# Minibinder design against a Streptosporangiales subtilisin inhibitor domain

The target was a subtilisin inhibitor domain-containing protein from Streptosporangiales.

Target sequence: MMRTIGTIALCAAFLACSSSAAQAARPPKGKFKIVIAVKNGPTRGATLHCSPDSGTHPHPRAACDVVRKVGGDLTRIHVPADSGCGLEVKPYAVMITGTWRGKKVQWSKGYRNFCAMQAAAGKLLS

Starting binder: NNLSEEEKFMILMLIMLIKAMLKEIRDYIKKNGGSDDMKKSYKKIKKKYDKMVDAGDDSLKKWKKLFKAALKLFEKVVDAE

Computed backbone of the complex, before any changes:
């Protein structure tokens, strides 16, 4: 079946027994807005939807895999003790707000540098 | 009376996040038009932010309060998108 969202009228012809297009439209289990700021640098915002995975985030599947691995509890995200990140001070400040499985998520964190941020959260904060 | 290094870092993080949220809110208002209440809230928060930055305010409590105010407005923008 072609992705014929623009031809919804054709999909409507199967109203009685066809639920394929309607099944593809179910709401995602996670909905987030992600903000990443770097000291003296640019600020980025992205949307992320999870299960199904989508949004303006550059890597929606990989980002959602991070969220799923911690069961939506972003407070479990920590920089590993053996991350090997240097002492360069180029701070990142990040914030995620939204919902996971109907519960409000509101989380923010500061990182010394990019390496620390990546070691802690991987593609979620990319 | 003196801030720890951890408290200084938290203030920096709050400054960076409030600035980023204000930018997102402003960009939303420019693109979509905001309600009068949204525009008024933005201006009030932006004015307070600028004053505190200019003063070099080092009160973690004040920065947390401003962060909470900015976040409330930001969530309205996110919900409207």
């Amino acid at each position: 079946m072609m992705r014929t969202i623009g031809t919804i009228a054709l999909c409507a012809a199967f109203l009685a027994c066809s639920s394929s297009a309607a099944q593809a439209a179910r709401p995602p289990k996670g909905k987030f807005k992600i903000v990443i700021a770097v000291k003296n640098g640019p600020t980025r915002g992205a949307t992320l939807h999870c299960s199904p995975d989508s949004g303006t985030h550059p890597h929606p599947r990989a980002a959602c895999d991070v969220v799923r691995k911690v069961g939506g509890d972003l407070t479990r995200i920590h920089v590993p003790a053996d991350s090997g990140c240097g002492l360069e001070v180029k701070p990142y400040a990040v914030m995620i707000t939204g919902t996971w499985r109907g519960k409000k998520v509101q989380w923010s964190k500061g990182y010394r540098n990019f390496c620390a941020m990546q070691a802690a959260a991987g593609k979620l904060l990319s | 009376n003196n801030l720890s290094e951890e408290e200084k870092f938290m203030i920096l993080m709050l400054i960076m996040l409030i600035k980023a949220m204000l930018k997102e809110i402003r960009d939303y208002i420019k693109k979509n038009g905001g309600s009068d209440d949204m525009k008024k809230s933005y201006k009030k928060i932006k004015k307070k932010y600028d004053k505190m930055v200019d003063a070099g305010d080092d009160s973690l409590k004040k920065w947390k309060k401003l962060f909470k105010a900015a976040l409330k407005l930001f969530e309205k923008v996110v919900d409207a998108e």

All structures and changes in binding were computed predictions, and none was checked by experiment.

## Helices 1 and 3 around the target's M95

Round 1 made L17I+L71F. The binder's L17, on helix 1, lay against target strand residues A93, V94 and M95, while its L71, on helix 3, touched the target's M95 and Q106. With this pair, predicted affinity fell steeply. I17 kept the same partners and F71 added the target's T97, so the contacts did not explain the loss.

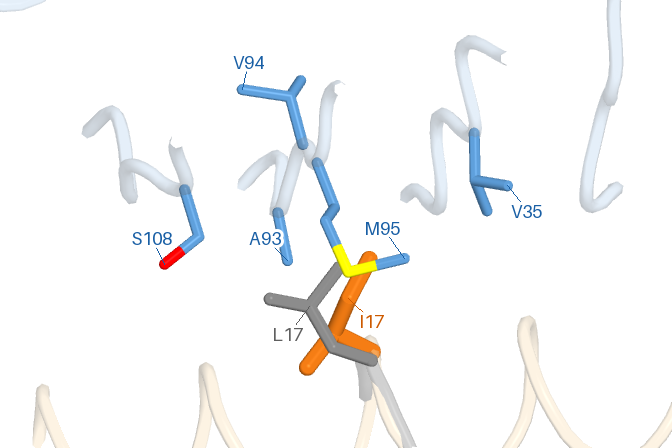
L17I beside target A93, V94 and M95, with the old side chain gray, the new one orange and target residues blue. The close-ups each come from a single predicted structure, whose polar contacts are dashed; the description keeps to bonds found in a majority of the models.

Round 2 tried M21F+E75S, replacing a methionine on the target's M95 and a glutamate salt-bridged to its K104. On this prediction, the pair would make binding much weaker. F21 still met M95, but the binder's L17 and F74 no longer did, and S75 only grazed the target's Q106. Crowding, the broken bridge or both could have been responsible.

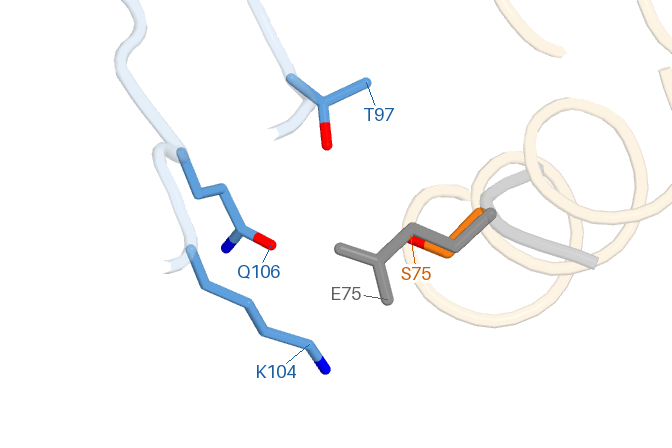
E75S with target T97, K104 and Q106.

Round 3 made F67Y on helix 3, where phenylalanine rested on the target's M95. The mutation appeared to leave modelled affinity higher, and it was carried forward. Y67 only brushed the target's M95 and S108. The binder's E75 gained a hydrogen bond to target T97, perhaps outweighing two losses: the binder's L71 left M95, and its E81 stopped bridging to target K33.

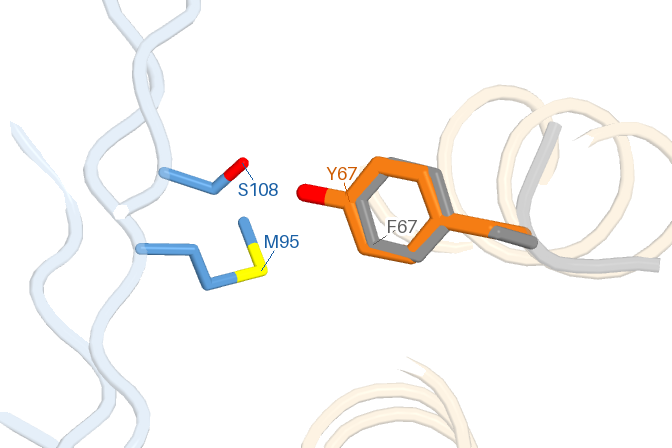
F67Y with target M95 and S108.

Round 4 put L71K into the best design so far, whose L71 touched only the target's Q106. With lysine there, computed affinity dropped. K71 still reached Q106, but the binder's E75 lost its bond to target T97, suggesting that the new charge disturbed its neighbour.

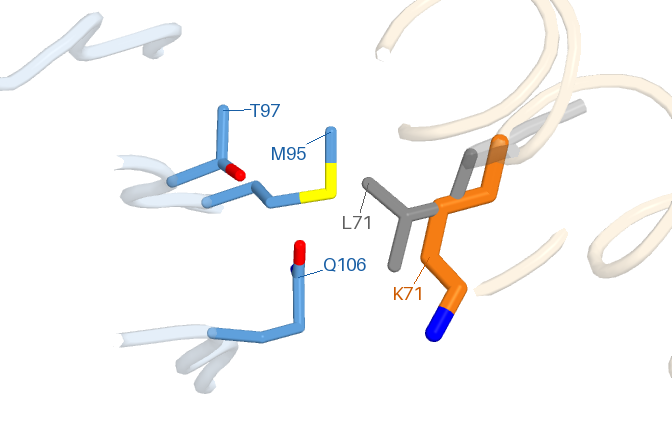
L71K with target M95, T97 and Q106.

Round 5 combined L71F+F74R, changing the leucine on the target's Q106 and the ring spanning its K33, V35 and M95. The pair was predicted to make binding far weaker. F71 added the target's M95 and T97; R74 kept M95 and hydrogen-bonded to T97, but left K33 and V35. Arginine probably suited this lysine-edged nonpolar patch poorly, though its effect was not isolated.

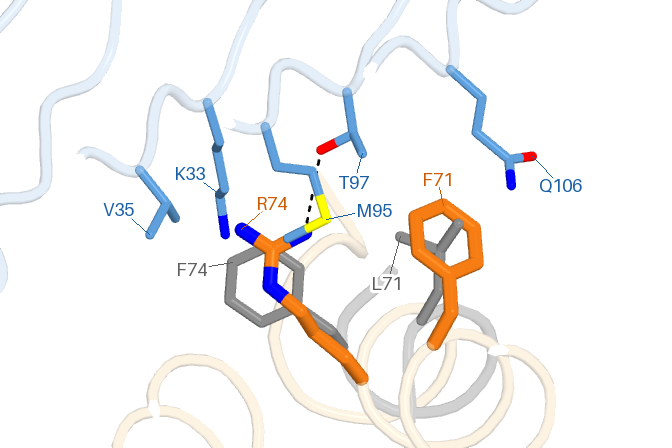
L71F+F74R with target K33, V35, M95, T97 and Q106.

## Along helix 1 and out to the binder's C terminus

Round 6 tested L17Y, at the leucine over the target's A93, V94 and M95. Tyrosine seemed to leave predicted affinity lower. It hydrogen-bonded to the target backbone at K109 and G110 but left V94, and the binder's F9 lost target G110 and Y111. The larger ring may have cost more in nearby packing than its bonds repaid.

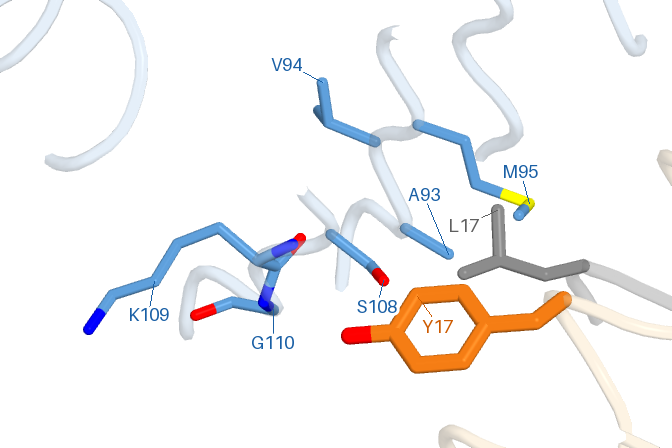
L17Y with target A93, V94, M95, K109 and G110.

Round 7 made L71G+E81R. The leucine sat on the target's Q106, and the terminal glutamate skimmed its K33. Where both were changed, expected affinity plunged. G71 held no lasting contact, and R81 merely grazed the target's K31. Glycine may have removed packing and loosened the helix, while arginine brought positive charge near target lysines.

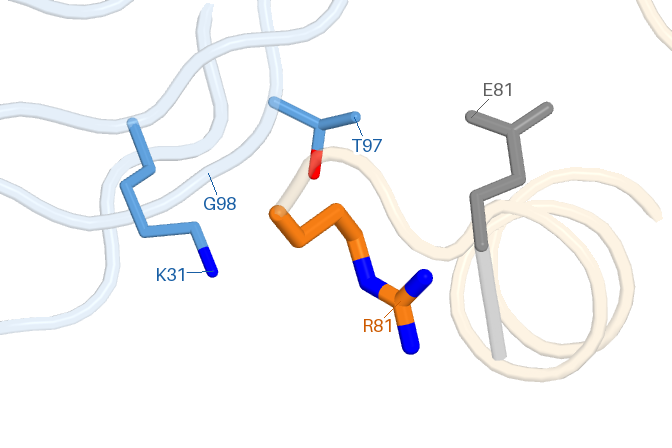
E81R with target K31, T97 and G98, the old binder overlaid on the new pose.

Round 8 introduced M13I+E24L on helix 1. The methionine touched the target's A93, K109 and G110, and the glutamate bridged to its K33. By this prediction, the pair would strengthen binding, and both joined F67Y in the best design so far. I13 kept A93 and G110, L24 settled on the target's V35 and T43, and the binder's E81 regained its bridge to K33. Adding nonpolar contact while K33 stayed paired plausibly helped, but neither mutation was tested alone.

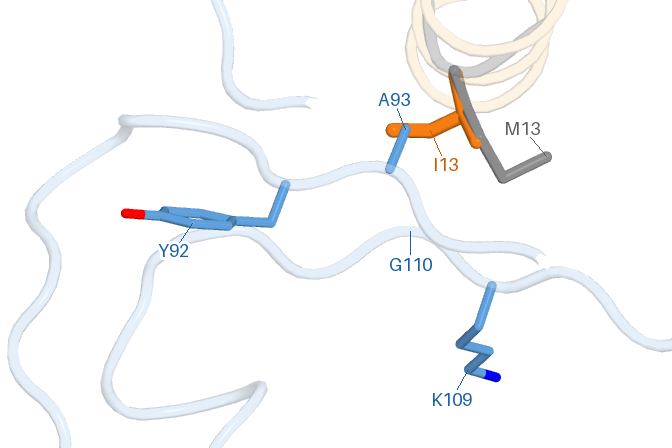
M13I with target A93, K109 and G110.

Round 9 made F74E, at the ring covering the target's K33, V35, M95 and T97. Computed affinity came out far lower. E74 formed a salt bridge with K33 but gave up the other partners, and the binder's E75 lost hydrogen bonds to target T97 and Q106. A charge pair apparently could not replace broad hydrophobic packing.

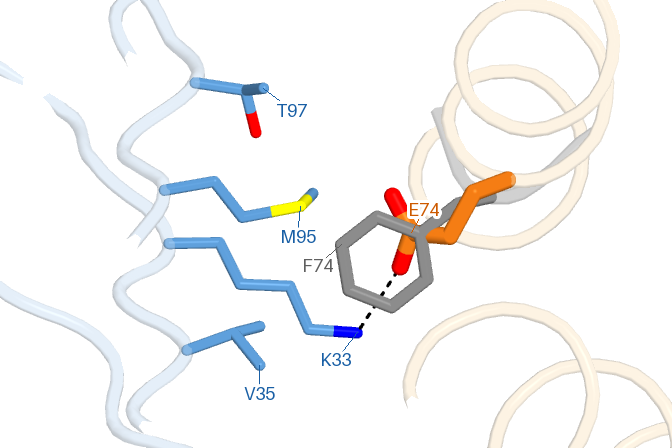
F74E with target K33, V35, M95 and T97.

Round 10 paired A20N+L71Q. The alanine touched the target's T43, and the leucine again met its M95 and Q106. With these two amides, modelled affinity sank sharply. N20 hydrogen-bonded to T43, which the binder's L24 no longer reached, and Q71 kept only Q106. Lost nonpolar contact at either site was a likely cost.

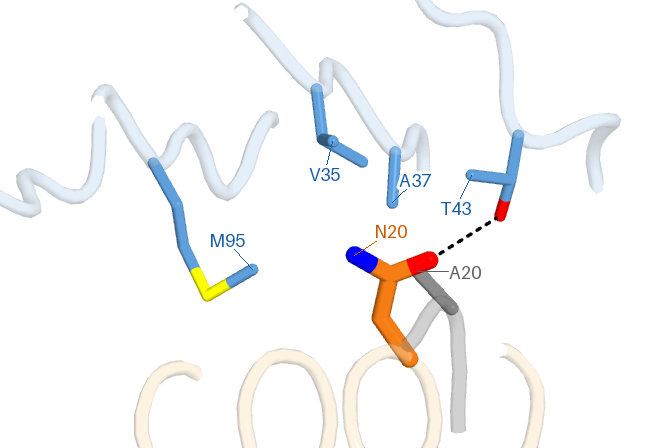
A20N with target V35, A37 and T43.

## Helix 1, from the target's P91 to its T43

Round 11 made L12F+L17K. The first leucine lay on the target's K39 and P91, the second on its A93, V94 and M95. The prediction was that binding would weaken. F12 kept its partners, whereas K17 left A93 and V94 and hydrogen-bonded to the target's S108. As with L17Y, a polar contact may have been a poor trade for leucine's fit, although L12F could have contributed.

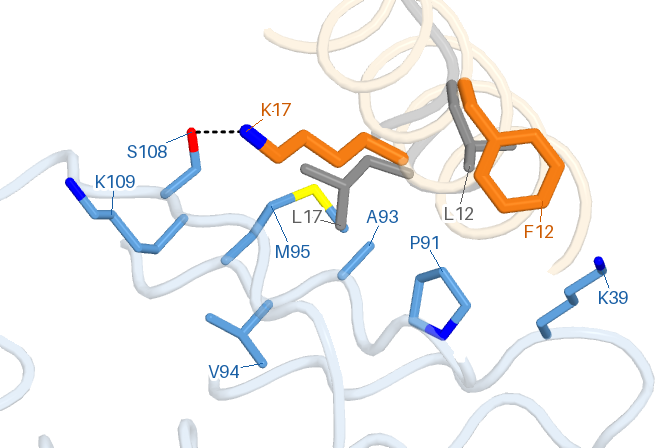
L12F+L17K with target K39, P91, A93, M95 and S108.

Round 12 tried F9T, where the ring lay against the target's P91, G110 and Y111. Threonine appeared to leave expected affinity lower. It made no stable target contact, probably being too short to reach.

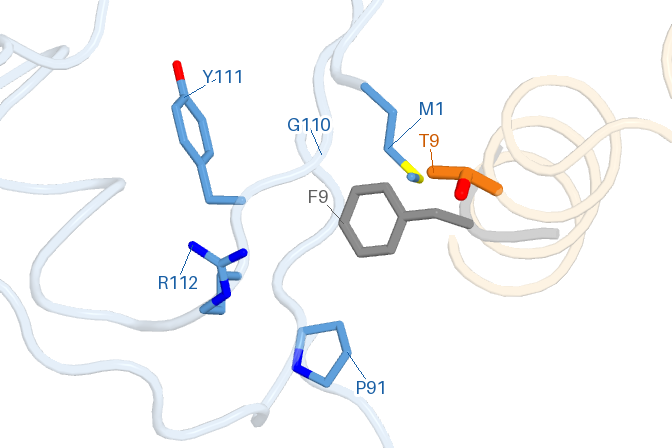
F9T with target P91, G110 and Y111.

Round 13 made L24F, enlarging the residue on the target's V35 and T43. With phenylalanine there, predicted affinity was roughly preserved, and leucine stayed. F24 kept both partners and added the target's G45, but the binder's A20 lost T43, possibly cancelling the gain.

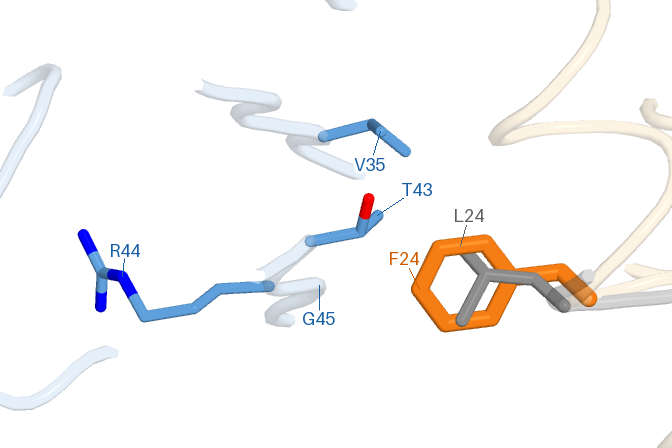
L24F with target V35, T43 and G45.

Round 14 tested M16F, at a methionine nestled among the target's V38, K39, P91, Y92 and A93. On this prediction, binding would be much weaker. F16 retained only K39 and A93, and the binder's L12 lost K39. A rigid ring presumably could not follow the surface as the flexible chain had.

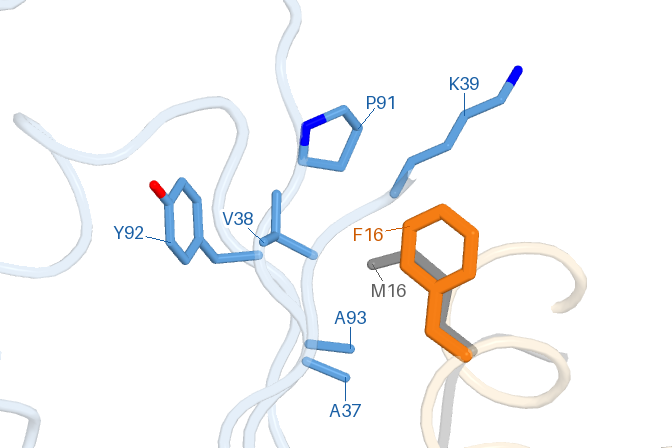
M16F with target V38, K39, P91, Y92 and A93.

## The patches around the target's G110 and V35

Round 15 combined F9T+F74N, replacing one ring on the target's P91, G110 and Y111 and another on its K33, V35, M95 and T97. Together they left modelled affinity far lower. The binder shifted, with T9 just brushing the target's V89 and N74 its T97 and Q106. The drop exceeded that of F9T alone, suggesting that F74 helped hold the binder in place.

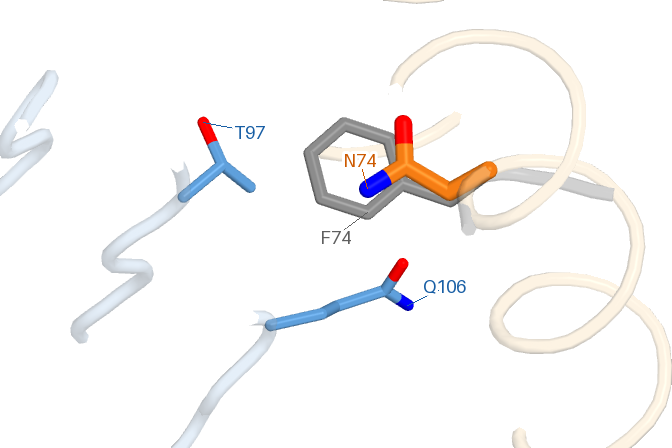
F74N with target T97 and Q106, the old binder overlaid on the new pose.

Round 16 made I13L+L24K. The isoleucine touched the target's A93 and G110, the leucine its V35 and T43. Where this pair was made, computed affinity declined. L13 held the same contacts, while K24 abandoned both partners and only skimmed the target's G45, making lysine the likelier, though unproven, cause.

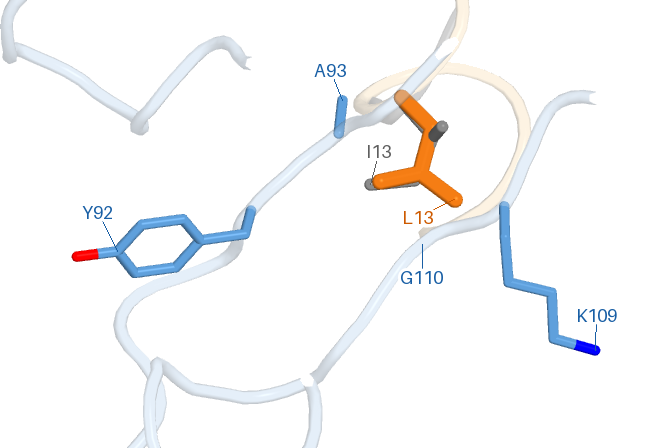
I13L with target Y92, A93 and G110.

Round 17 tried I13V, shortening the side chain on the target's A93 and G110. Binding was predicted to be little different, and isoleucine was retained. Valine reached both partners, so the extra carbon seemed to add little.

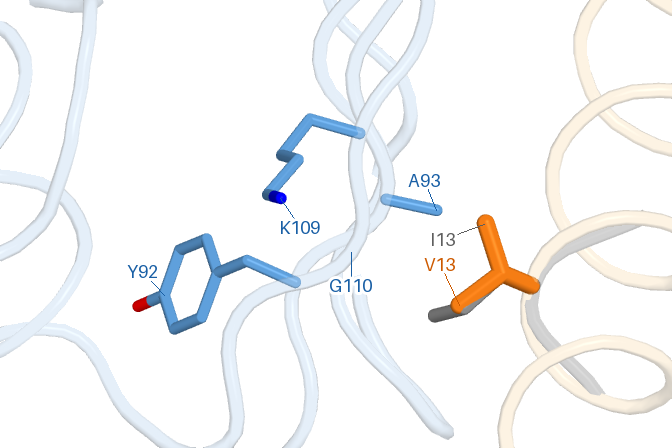
I13V with target Y92, A93 and G110.

Round 18 made F9R, at the ring on the target's P91, G110 and Y111. Arginine seemed to leave predicted affinity lower. It found no lasting partner, and the binder's L12 and I13 lost target K39 and A93, respectively. Length alone was apparently no substitute for a nonpolar face.

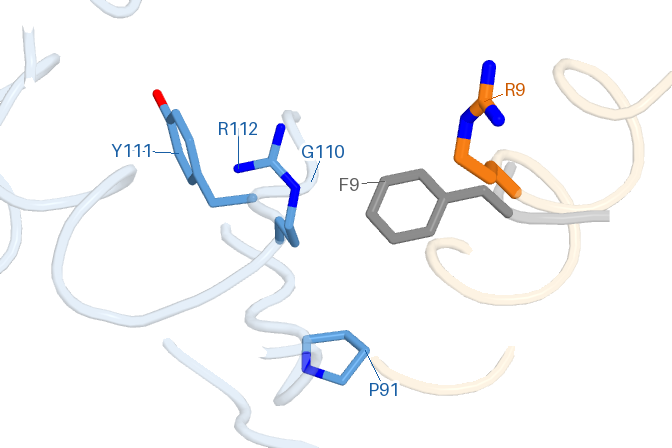
F9R with target P91, G110, Y111 and R112.

Round 19 tested F9I, replacing the same ring on the target's P91, G110 and Y111. With isoleucine there, expected affinity fell. I9 did not engage the target steadily, and the same neighbouring contacts disappeared. Taken with threonine and arginine, this suggested that the site needed a ring's reach and flatness as well as hydrophobicity.

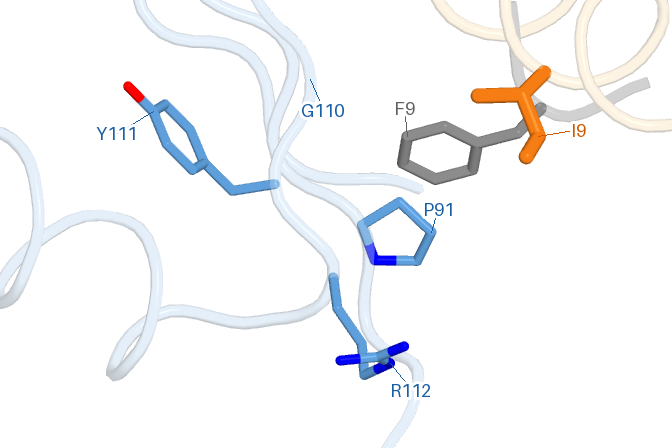
F9I with target P91, G110, Y111 and R112.

## The interface as a whole

The best design overall came from round 8 and carried M13I+E24L+F67Y. It was predicted to bind far better than the starting binder, with a confidently modelled interface.

Final binder: NNLSEEEKFMILILIMLIKAMLKLIRDYIKKNGGSDDMKKSYKKIKKKYDKMVDAGDDSLKKWKKLYKAALKLFEKVVDAE

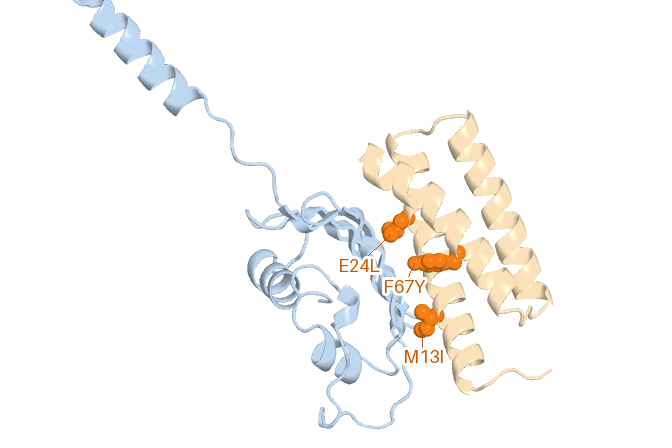
The final complex, with the target pale blue, the binder pale orange and the M13I, E24L and F67Y side chains as orange spheres.

The predictions favored a mostly nonpolar binder face across the target's strands. On helix 1, that meant phenylalanine at 9 for the target's P91, G110 and Y111, flexible methionine at 16, and leucine at 17 over its A93 to M95. Isoleucine or valine served at 13, and leucine or phenylalanine at 24. On helix 3, they favored tyrosine at 67, leucine at 71 and phenylalanine at 74, with glutamates at 75 and terminal 81 facing the target's K104 and K33.

They disfavored removing the binder's rings at 9 and 74, adding rings at 16 or 17, and placing charge at 71 or 74. A new hydrogen bond or salt bridge generally did not improve predicted binding when it displaced a hydrophobic side chain's close fit.